User: An isoleucine on a loop of my target, a diacylglycerol kinase family protein from Sphingomonas sp., is gripped by both chains of an antibody Fv.

Target: MDTLPRSAALVVNTKSRRGQDAFRDACRLLREAGVELISAHPVPKPDQLVKTVCEVVRDGAPMVIIGGGDGSLSSSVDHLVGTDAVFAVLPLGT

Starting Fv: VH: EVQLQESGPGLVKPGGSLSLSCAASGFTVEESYMSWVRQTPERGLEWVAYIPAYIDTPYAPSTVKGRFTVSRDNAKNTLYLQMNSLTSEDTAVYYCAAGKGPSGTVLDYWGQGTLVTVSS VL: DIQMTQSPASLSASVGDRVTITCRASENIKDRLAWYQQKPGKSPKLLVYNADTLHEGVPSRFSGSGSGTDFSLTISSLQPEDFATYYCQHGTYKTITFGSGTKLEIK

Predicted starting complex, target first:
């Protein structure tokens, strides 16, 4: 019996042109770590991050991995209190 | 303008294989959630393959799992459906479809469909 | 897997009538339900998503409602161009499931 889901949606805050490289690196690293990605979302506009996370949770993602800089990640989690989804953070900014 | 164009119709004998293609224009297949949906008058619409944006992990329902595989070629902006071990139950019109927005579970762009006939 | 039970299978109605089509999910799907219209010889068109949100360009006579397991599509004043088959649909990241369809015939 798994204590954590093996499947996850990945949502990455991609602020710049190099943000696509960071996004693809996150996808590769998670696959190499044995995570089954069910969806992956590069979000170049930080104000769309919460919306995207809410949508993947609504669509039934058992785990949501949120990548990006430190400051924007905590505000995204506050909107998710009371959901059944498991959340994880992947620092990609530095 | 978003357009999806499935390959032309196919006729296959039972036990055979067929590969469908779906050329996309007006958007990037890599950045979209893509599905194949088939239809008969008796069964209506049935989802048969799904591939998420950016990653190559295909999904299929148990009715066709192991026989149908979706893939994409990002350089050609084209979606594919490989169908193996076909039976007469697989005769249908096959649509490719693109998912709406970040959720990807709502299909707002559809091709015109292509008929696949499995008959001896 | 989630089953979507749609009723009625077919119905006939007159221009101007209010028509309601129903869809029932085998388990709680919250608001994760969409409605599609398909005219003969054409591809499906998205009408409603998230149970009650009209897709852009859809006439306001269409409305969706419901949550949990019981959902409805209502056409408040039926028009001749509304002759079609209507499908409900639920989806997750792993599966997409359609209802069996409702054929609407206009007298």
């Amino acid at each position: 019996m798994d204590t954590l889901p093996r499947s996850a949606a990945l949502v990455v805050n991609t602020k710049s042109r190099r943000g696509q490289d960071a996004f693809r690196d996150a996808c590769r690293l998670l696959r190499e770590a044995g995570v089954e990605l069910i969806s992956a979302h590069p979000v170049p506009k930080p104000d769309q991050l919460v919306k995207t996370v809410c949508e993947v949770v609504r669509d039934g993602a058992p785990m949501v991995i949120i990548g990006g800089g430190d400051g924007s990640l905590s505000s995204s989690v506050d909107h998710l209190v009371g959901t059944d989804a498991v959340f994880a953070v992947l620092p990609l900014g530095t | 303008e978003v357009q999806l164009q499935e390959s032309g119709p196919g006729l296959v004998k039972p036990g055979g294989s067929l590969s469908l293609s779906c050329a996309a224009s007006g958007f990037t297949v890599e950045e979209s959630y893509m599905s194949w949906v088939r239809q008969t008058p008796e069964r209506g619409l049935e989802w048969v393959a799904y591939i998420p944006a950016y990653i190559d992990t295909p999904y299929a329902p148990s009715t066709v799992k192991g026989r149908f595989t979706v893939s994409r070629d990002n350089a050609k902006n084209t979606l594919y459906l490989q169908m193996n071990s076909l039976t007469s139950e697989d005769t249908a019109v096959y649509y490719c479809a693109a998912g709406k927005g970040p959720s990807g579970t709502v299909l707002d762009y559809w091709g015109q469909g292509t008929l696949v006939t499995v008959s001896s | 897997d989630i089953q979507m039970t749609q009723s009625p299978a077919s119905l006939s109605a007159s221009v101007g009538d209010r028509v309601t089509i129903t869809c029932r999910a085998s388990e709680n799907i919250k608001d994760r339900l969409a409605w599609y219209q398909q005219k003969p010889g054409k591809s499906p068109k998205l009408l409603v998503y998230n149970a009650d949100t009209l897709h852009e360009g859809v006439p306001s006579r269409f409305s969706g409602s419901g949550s949990g397991t019981d959902f409805s599509l209502t056409i408040s004043s039926l028009q001749p161009e509304d002759f079609a088959t209507y499908y409900c649909q639920h989806g997750t990241y792993k599966t997409i499931t359609f209802g069996s369809g409702t054929k609407l015939e206009i007298k």

What surrounds that residue?

Model: Ile38 leads into a strand carrying Ser39, Ala40 and His41, near a helix bearing Glu55, Arg58 and Asp59. Numbering runs sequentially along each chain. All structures and binding outcomes here come from computation, not measurement.

User: Taking this Fv as the template, what about VH tyrosine 33 to leucine, serine 103 to threonine and glycine 104 to glutamate?

Model: Predicted affinity holds level, so the template stays. Leu33 loses the tyrosine's packing on target Ser39 and His41, while Glu104 takes over hydrogen bonding to His41, perhaps compensating. Thr103 only grazes the target.

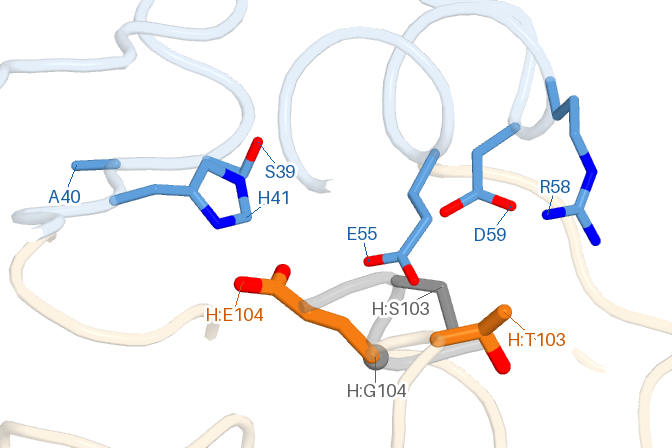
VH serine 103 to threonine and glycine 104 to glutamate near target His41 and Asp59, with old side chains gray, new ones orange and target residues blue. In every panel, a dashed line is a polar contact in that particular model; the text follows the consensus of the predictions, so the two can differ.

User: And VH tyrosine 54 to isoleucine with isoleucine 55 to methionine?

Model: Predicted affinity decreases. Ile54 keeps target Phe23 but loses Ala40 and Pro42, and Met55 trades Ile38 for Ala40. A broad ring may cover this nonpolar patch better, though either substitution could be responsible.

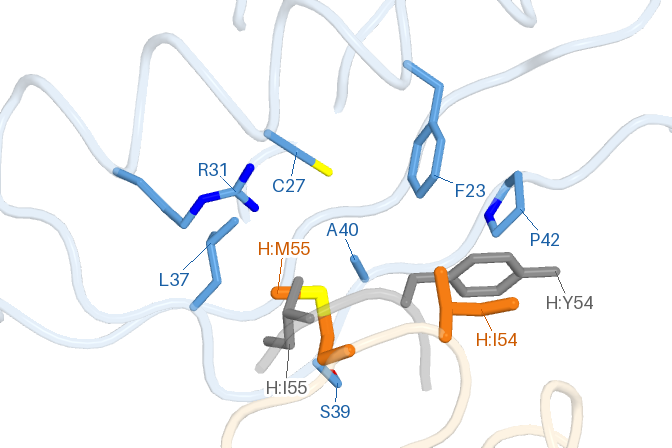
VH tyrosine 54 to isoleucine and isoleucine 55 to methionine beside target Phe23, Leu37 and Pro42.

User: VH tyrosine 33 to glutamine, alone?

Model: Predicted affinity increases, and this variant becomes the template. The tyrosine packs on target Ser39 and His41 and hydrogen bonds to the latter, whereas glutamine merely brushes His41. The contacts don't explain the gain.

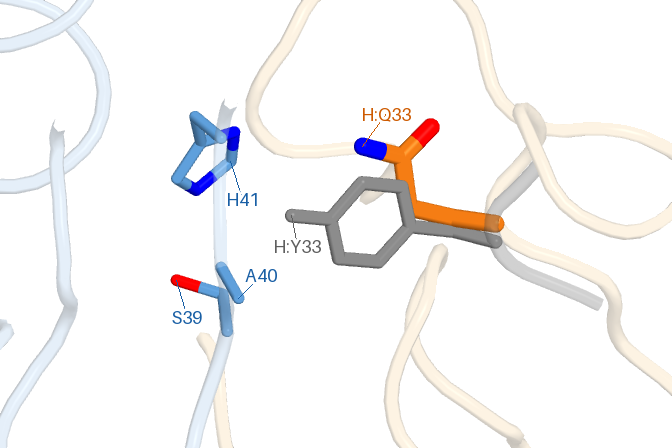
VH tyrosine 33 to glutamine beside target Ser39 and His41.

User: What does VH glycine 104 to alanine do?

Model: It leaves predicted affinity about the same and isn't kept. This CDR-H3 position, previously without steady contact, gains a backbone hydrogen bond to target Asp59, to no evident benefit.

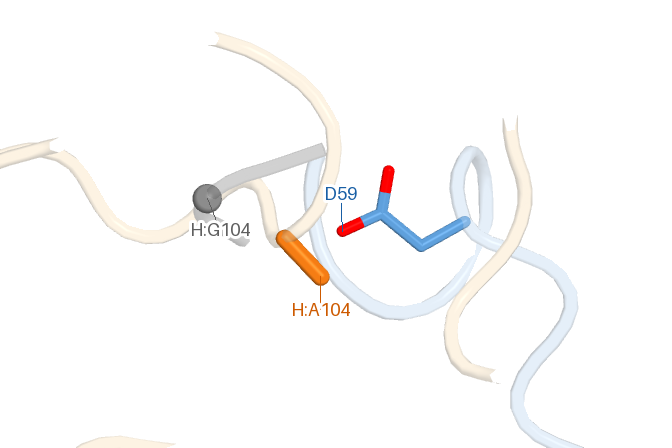
VH glycine 104 to alanine near target Asp59.

User: How about VH glutamine 33 to valine and tyrosine 59 to glutamate, with VL tyrosine 93 to phenylalanine?

Model: Predicted affinity barely moves, so the template stands. Val33 makes no steady contact, and VH Glu59 exchanges packing on target Ile38 for a like charge near Glu36. Phe93 loses a backbone hydrogen bond to target Asp59 but still covers Ile38 and Ala61, suggesting that either aromatic ring fits.

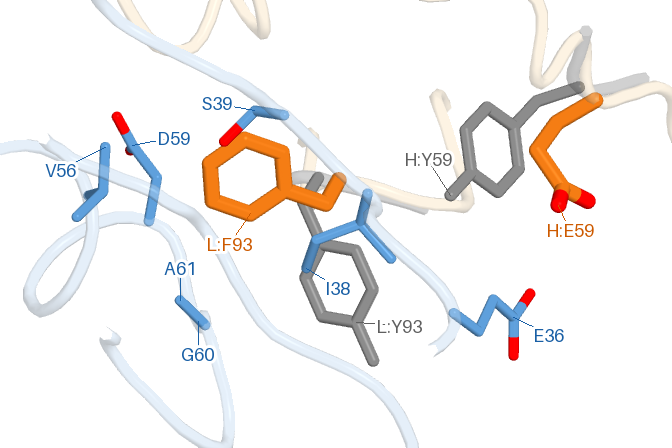
VL tyrosine 93 to phenylalanine and VH tyrosine 59 to glutamate near target Glu36, Ile38 and Ala61.

User: VH proline 52 to alanine with valine 106 to isoleucine?

Model: The pair increases predicted affinity and is carried forward. Ala52 sits more lightly on target Ile38 than proline, and Ile106 just reaches Glu55. Elsewhere, VH Ile55 gains target Ala40, and the VH Gly104 backbone bonds to target Asp59. The loops may settle better, but neither substitution can be credited alone.

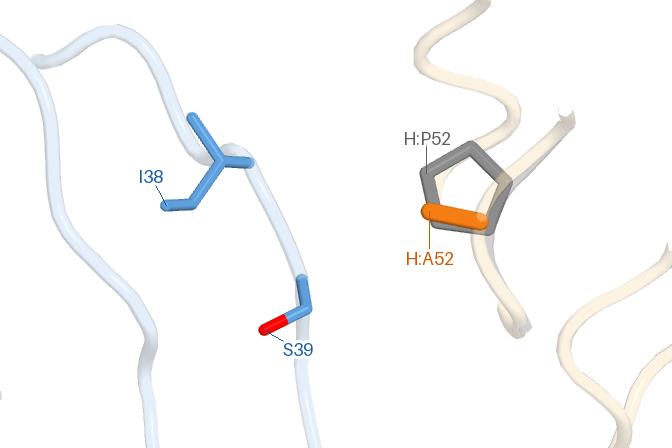
VH proline 52 to alanine beside target Ile38 and Ser39.

User: What if VH alanine 53 goes to isoleucine, threonine 57 to proline and isoleucine 106 to leucine?

Model: That decreases predicted affinity. Ile53 still only skims target Ala40, and Leu106 loses its faint contact. Proline has no donor to replace the Thr57 hydrogen bond to the target's Leu37 backbone, a plausible cost.

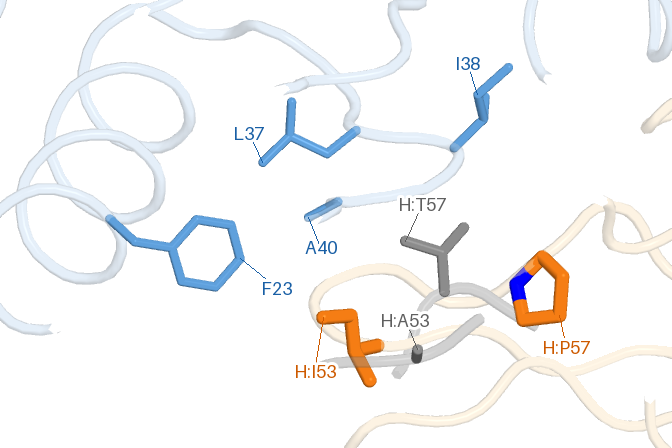
VH alanine 53 to isoleucine and threonine 57 to proline near target Leu37 and Ala40.

User: VH lysine 100 to leucine?

Model: Predicted affinity is essentially unchanged, as is the template. Neither residue steadily touches the target, although VH Tyr59 and Thr105 lose some packing.

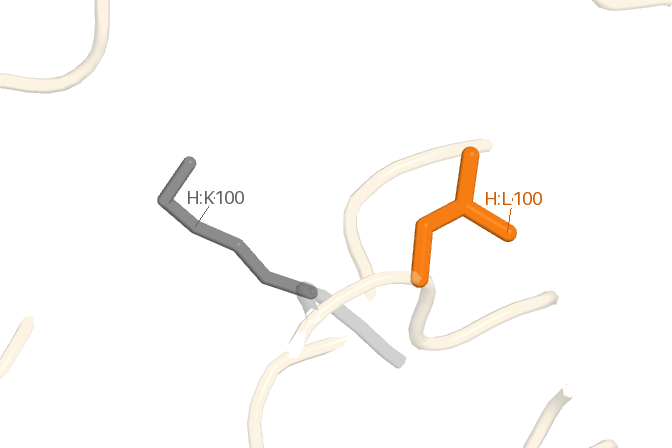
VH lysine 100 to leucine, with no target residue close enough to draw.

User: And VL threonine 92 to asparagine?

Model: No real change in predicted affinity follows, so threonine stays. Both small polar side chains only graze target Asp59.

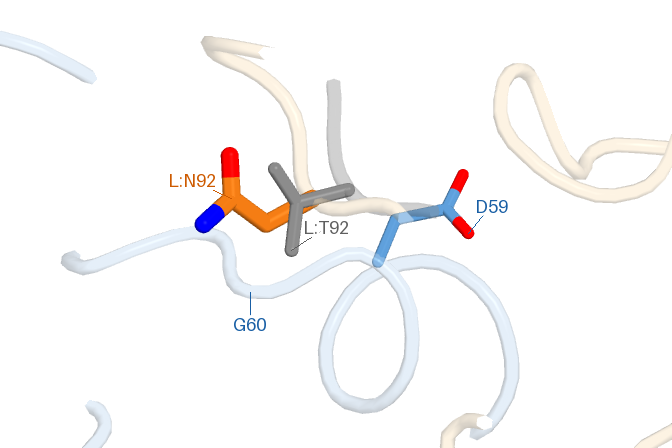
VL threonine 92 to asparagine near target Asp59 and Gly60.

User: What about reverting VH glutamine 33 to tyrosine and alanine 52 to proline?

Model: Predicted affinity decreases. Tyr33 regains its contacts with target Ser39 and His41, and Pro52, like alanine, touches lightly. However, VH Gly104 and Thr105 lose hydrogen bonds to target Asp59, and VH Ile55 leaves Ala40. A local gain may come at the expense of the wider fit.

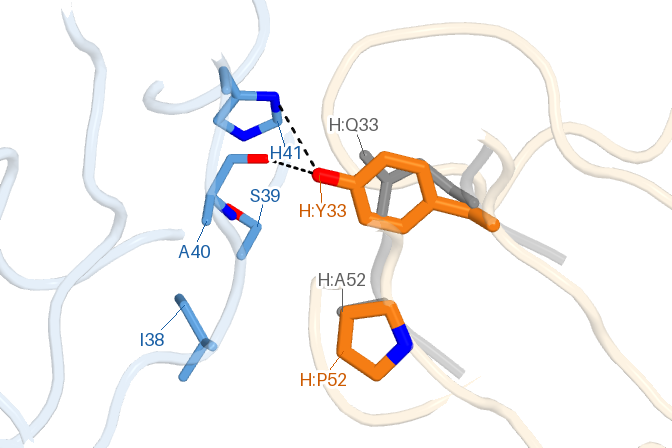
VH glutamine 33 to tyrosine and alanine 52 to proline along target Ile38 to His41.

User: VH isoleucine 55 to glycine?

Model: On its own, this decreases predicted affinity. Packing on target Leu37, Ser39 and Ala40 disappears, as does the VH Thr57 bond to Leu37. Neighbors pick up contacts, but apparently cannot replace the nonpolar side chain.

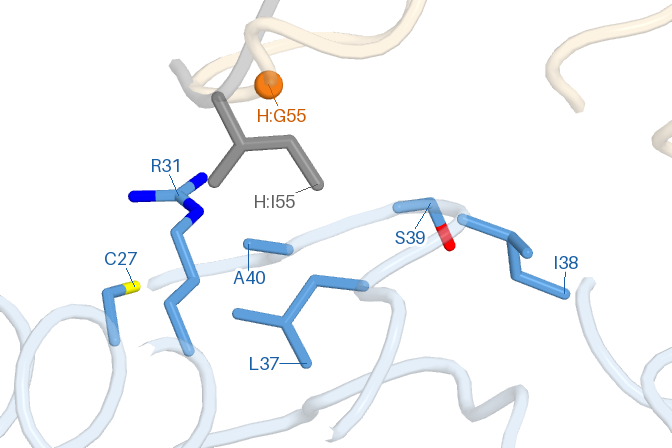
VH isoleucine 55 to glycine beside target Leu37, Ser39 and Ala40.

User: VH glycine 104 to alanine and leucine 107 to phenylalanine, with VL lysine 94 to phenylalanine?

Model: Predicted affinity increases, making this the template. Where lysine has no steady contact, VL Phe94 packs on target Ile38 and Pro62. Ala104 keeps the backbone bond to target Asp59, and Phe107 stays off the target. VH Tyr50 and VL Asn50 also gain hydrogen bonds, to the Ile38 backbone and Arg58 respectively. Covering nonpolar surface with Phe94 is a likely contributor, though no variant isolates it.

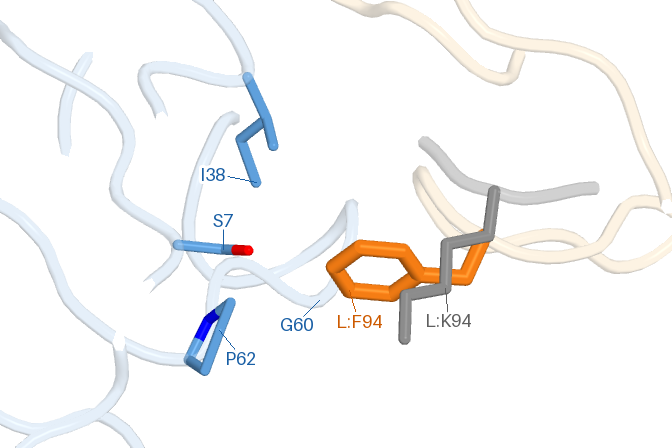
VL lysine 94 to phenylalanine beside target Ile38 and Pro62.

User: VH isoleucine 55 to glutamate and serine 103 to asparagine, with VL tyrosine 93 to isoleucine?

Model: Predicted affinity decreases sharply, and the pose shifts. VH Glu55 leaves the Leu37 patch for a salt bridge with target Arg31. Asn103 moves from the target's Glu55 and Asp59 to His41 and Pro42, while Ile93 gives up the tyrosine's hold on Ile38 and Asp59. Several anchors go together, which probably outweighs the new bonds.

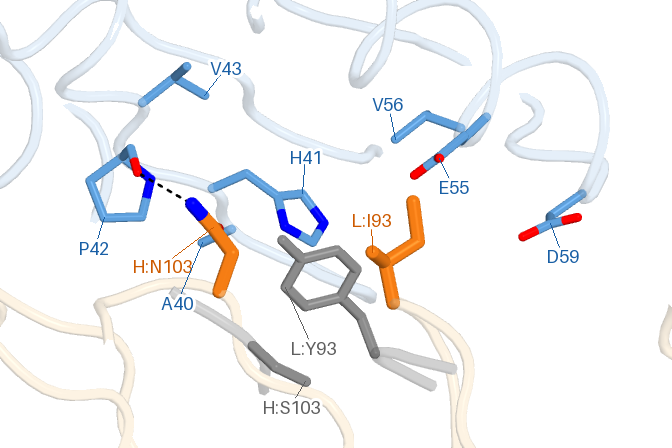
VL tyrosine 93 to isoleucine and VH serine 103 to asparagine near target His41, Val56 and Asp59, with the old binder laid onto the new pose.

User: VH valine 29 to isoleucine with isoleucine 55 to valine?

Model: Predicted affinity stays roughly level, and the template is retained. Position 29 remains out of contact. Val55 keeps target Leu37 and Ala40 and swaps Ser39 for Cys27, so a smaller branched side chain seems adequate here.

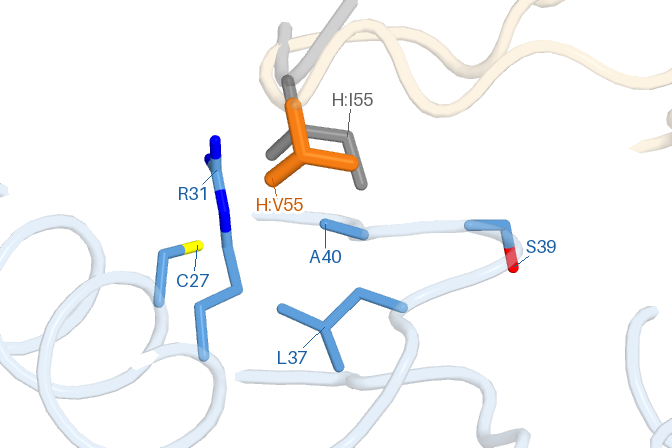
VH isoleucine 55 to valine beside target Cys27, Leu37 and Ala40.

User: VH alanine 53 to phenylalanine and tyrosine 59 to asparagine, with VL arginine 32 to tryptophan?

Model: A large decrease in predicted affinity results. Phe53 reaches target His41 and Pro42, and VH position 59 has no steady contact either way. Trp32 still packs on target Arg58 but cannot make arginine's salt bridges to Glu55 and Asp59, and the VL Asp31 bridge to Arg58 also goes. Lost charge pairing is a likely cause.

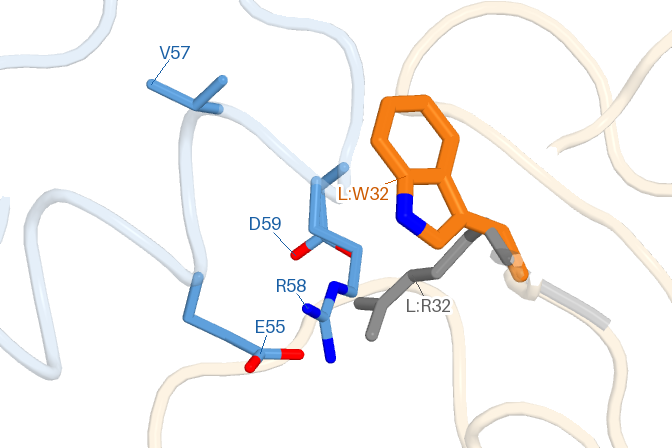
VL arginine 32 to tryptophan beside target Glu55, Arg58 and Asp59.

User: VH isoleucine 55 to valine, with VL lysine 30 to arginine and glycine 91 to arginine?

Model: Here predicted affinity decreases. Val55 holds only target Leu37, and Arg30 remains peripheral. Arg91 forms salt bridges with target Glu55 and Asp59, but lies near the positive Arg58, and VL Arg32 loses its own bridge to Glu55. Since Val55 is tolerated in another variant, competing arginines may be the problem.

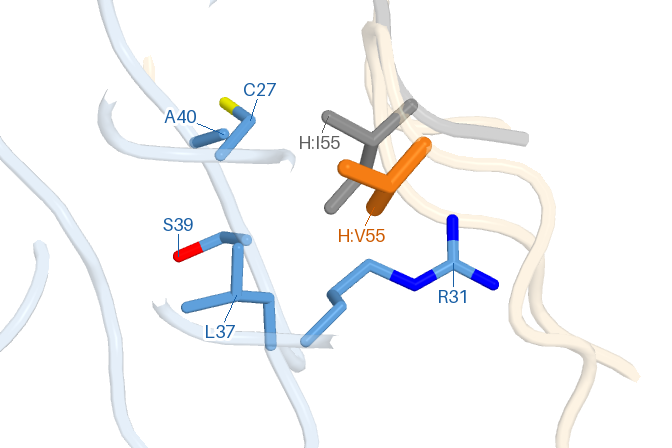
VH isoleucine 55 to valine near target Leu37 and Ala40.

User: Which design comes out best overall?

Model: The template carrying VH Gln33, Ala52, Ala104, Ile106 and Phe107 with VL Phe94. Its modelled interface is confident, and its predicted affinity is far above the start's.

Sequence: VH: EVQLQESGPGLVKPGGSLSLSCAASGFTVEESQMSWVRQTPERGLEWVAYIAAYIDTPYAPSTVKGRFTVSRDNAKNTLYLQMNSLTSEDTAVYYCAAGKGPSATIFDYWGQGTLVTVSS VL: DIQMTQSPASLSASVGDRVTITCRASENIKDRLAWYQQKPGKSPKLLVYNADTLHEGVPSRFSGSGSGTDFSLTISSLQPEDFATYYCQHGTYFTITFGSGTKLEIK

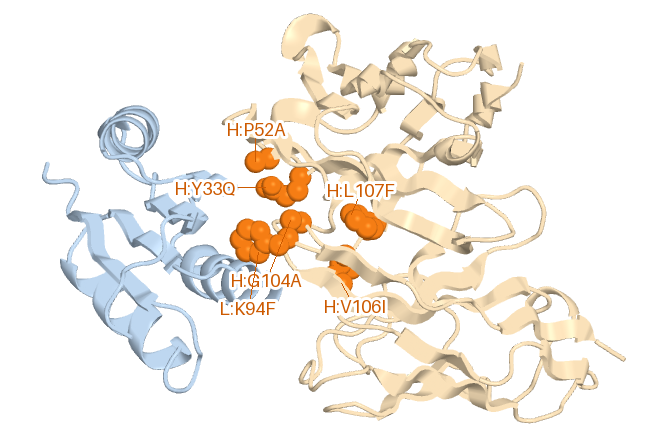
The final complex, with the target pale blue, the binder pale orange and side chains that differ from the start as orange spheres.

User: So what does this target want?

Model: The predictions favor aromatic rings at VL 93 and 94 over target Ile38, and a branched nonpolar residue at VH 55 against Leu37 and Ala40. They also favor keeping VH Tyr54 on Phe23 and Pro42, with VH Tyr50 and Thr57 donating hydrogen bonds to the target backbone. On the helix, the best design pairs VL Arg32 with target Glu55 and Asp59, and VL Asp31 with Arg58, while the small VH residues 103 to 105 bond to Asp59. At VH 33, glutamine is preferred to tyrosine despite touching less.

Avoid glycine at VH 55. More tentatively, since these come from combined substitutions, avoid a charge there, proline at VH 57, losing the VL 93 ring, and replacing VL Arg32 or crowding it with another arginine.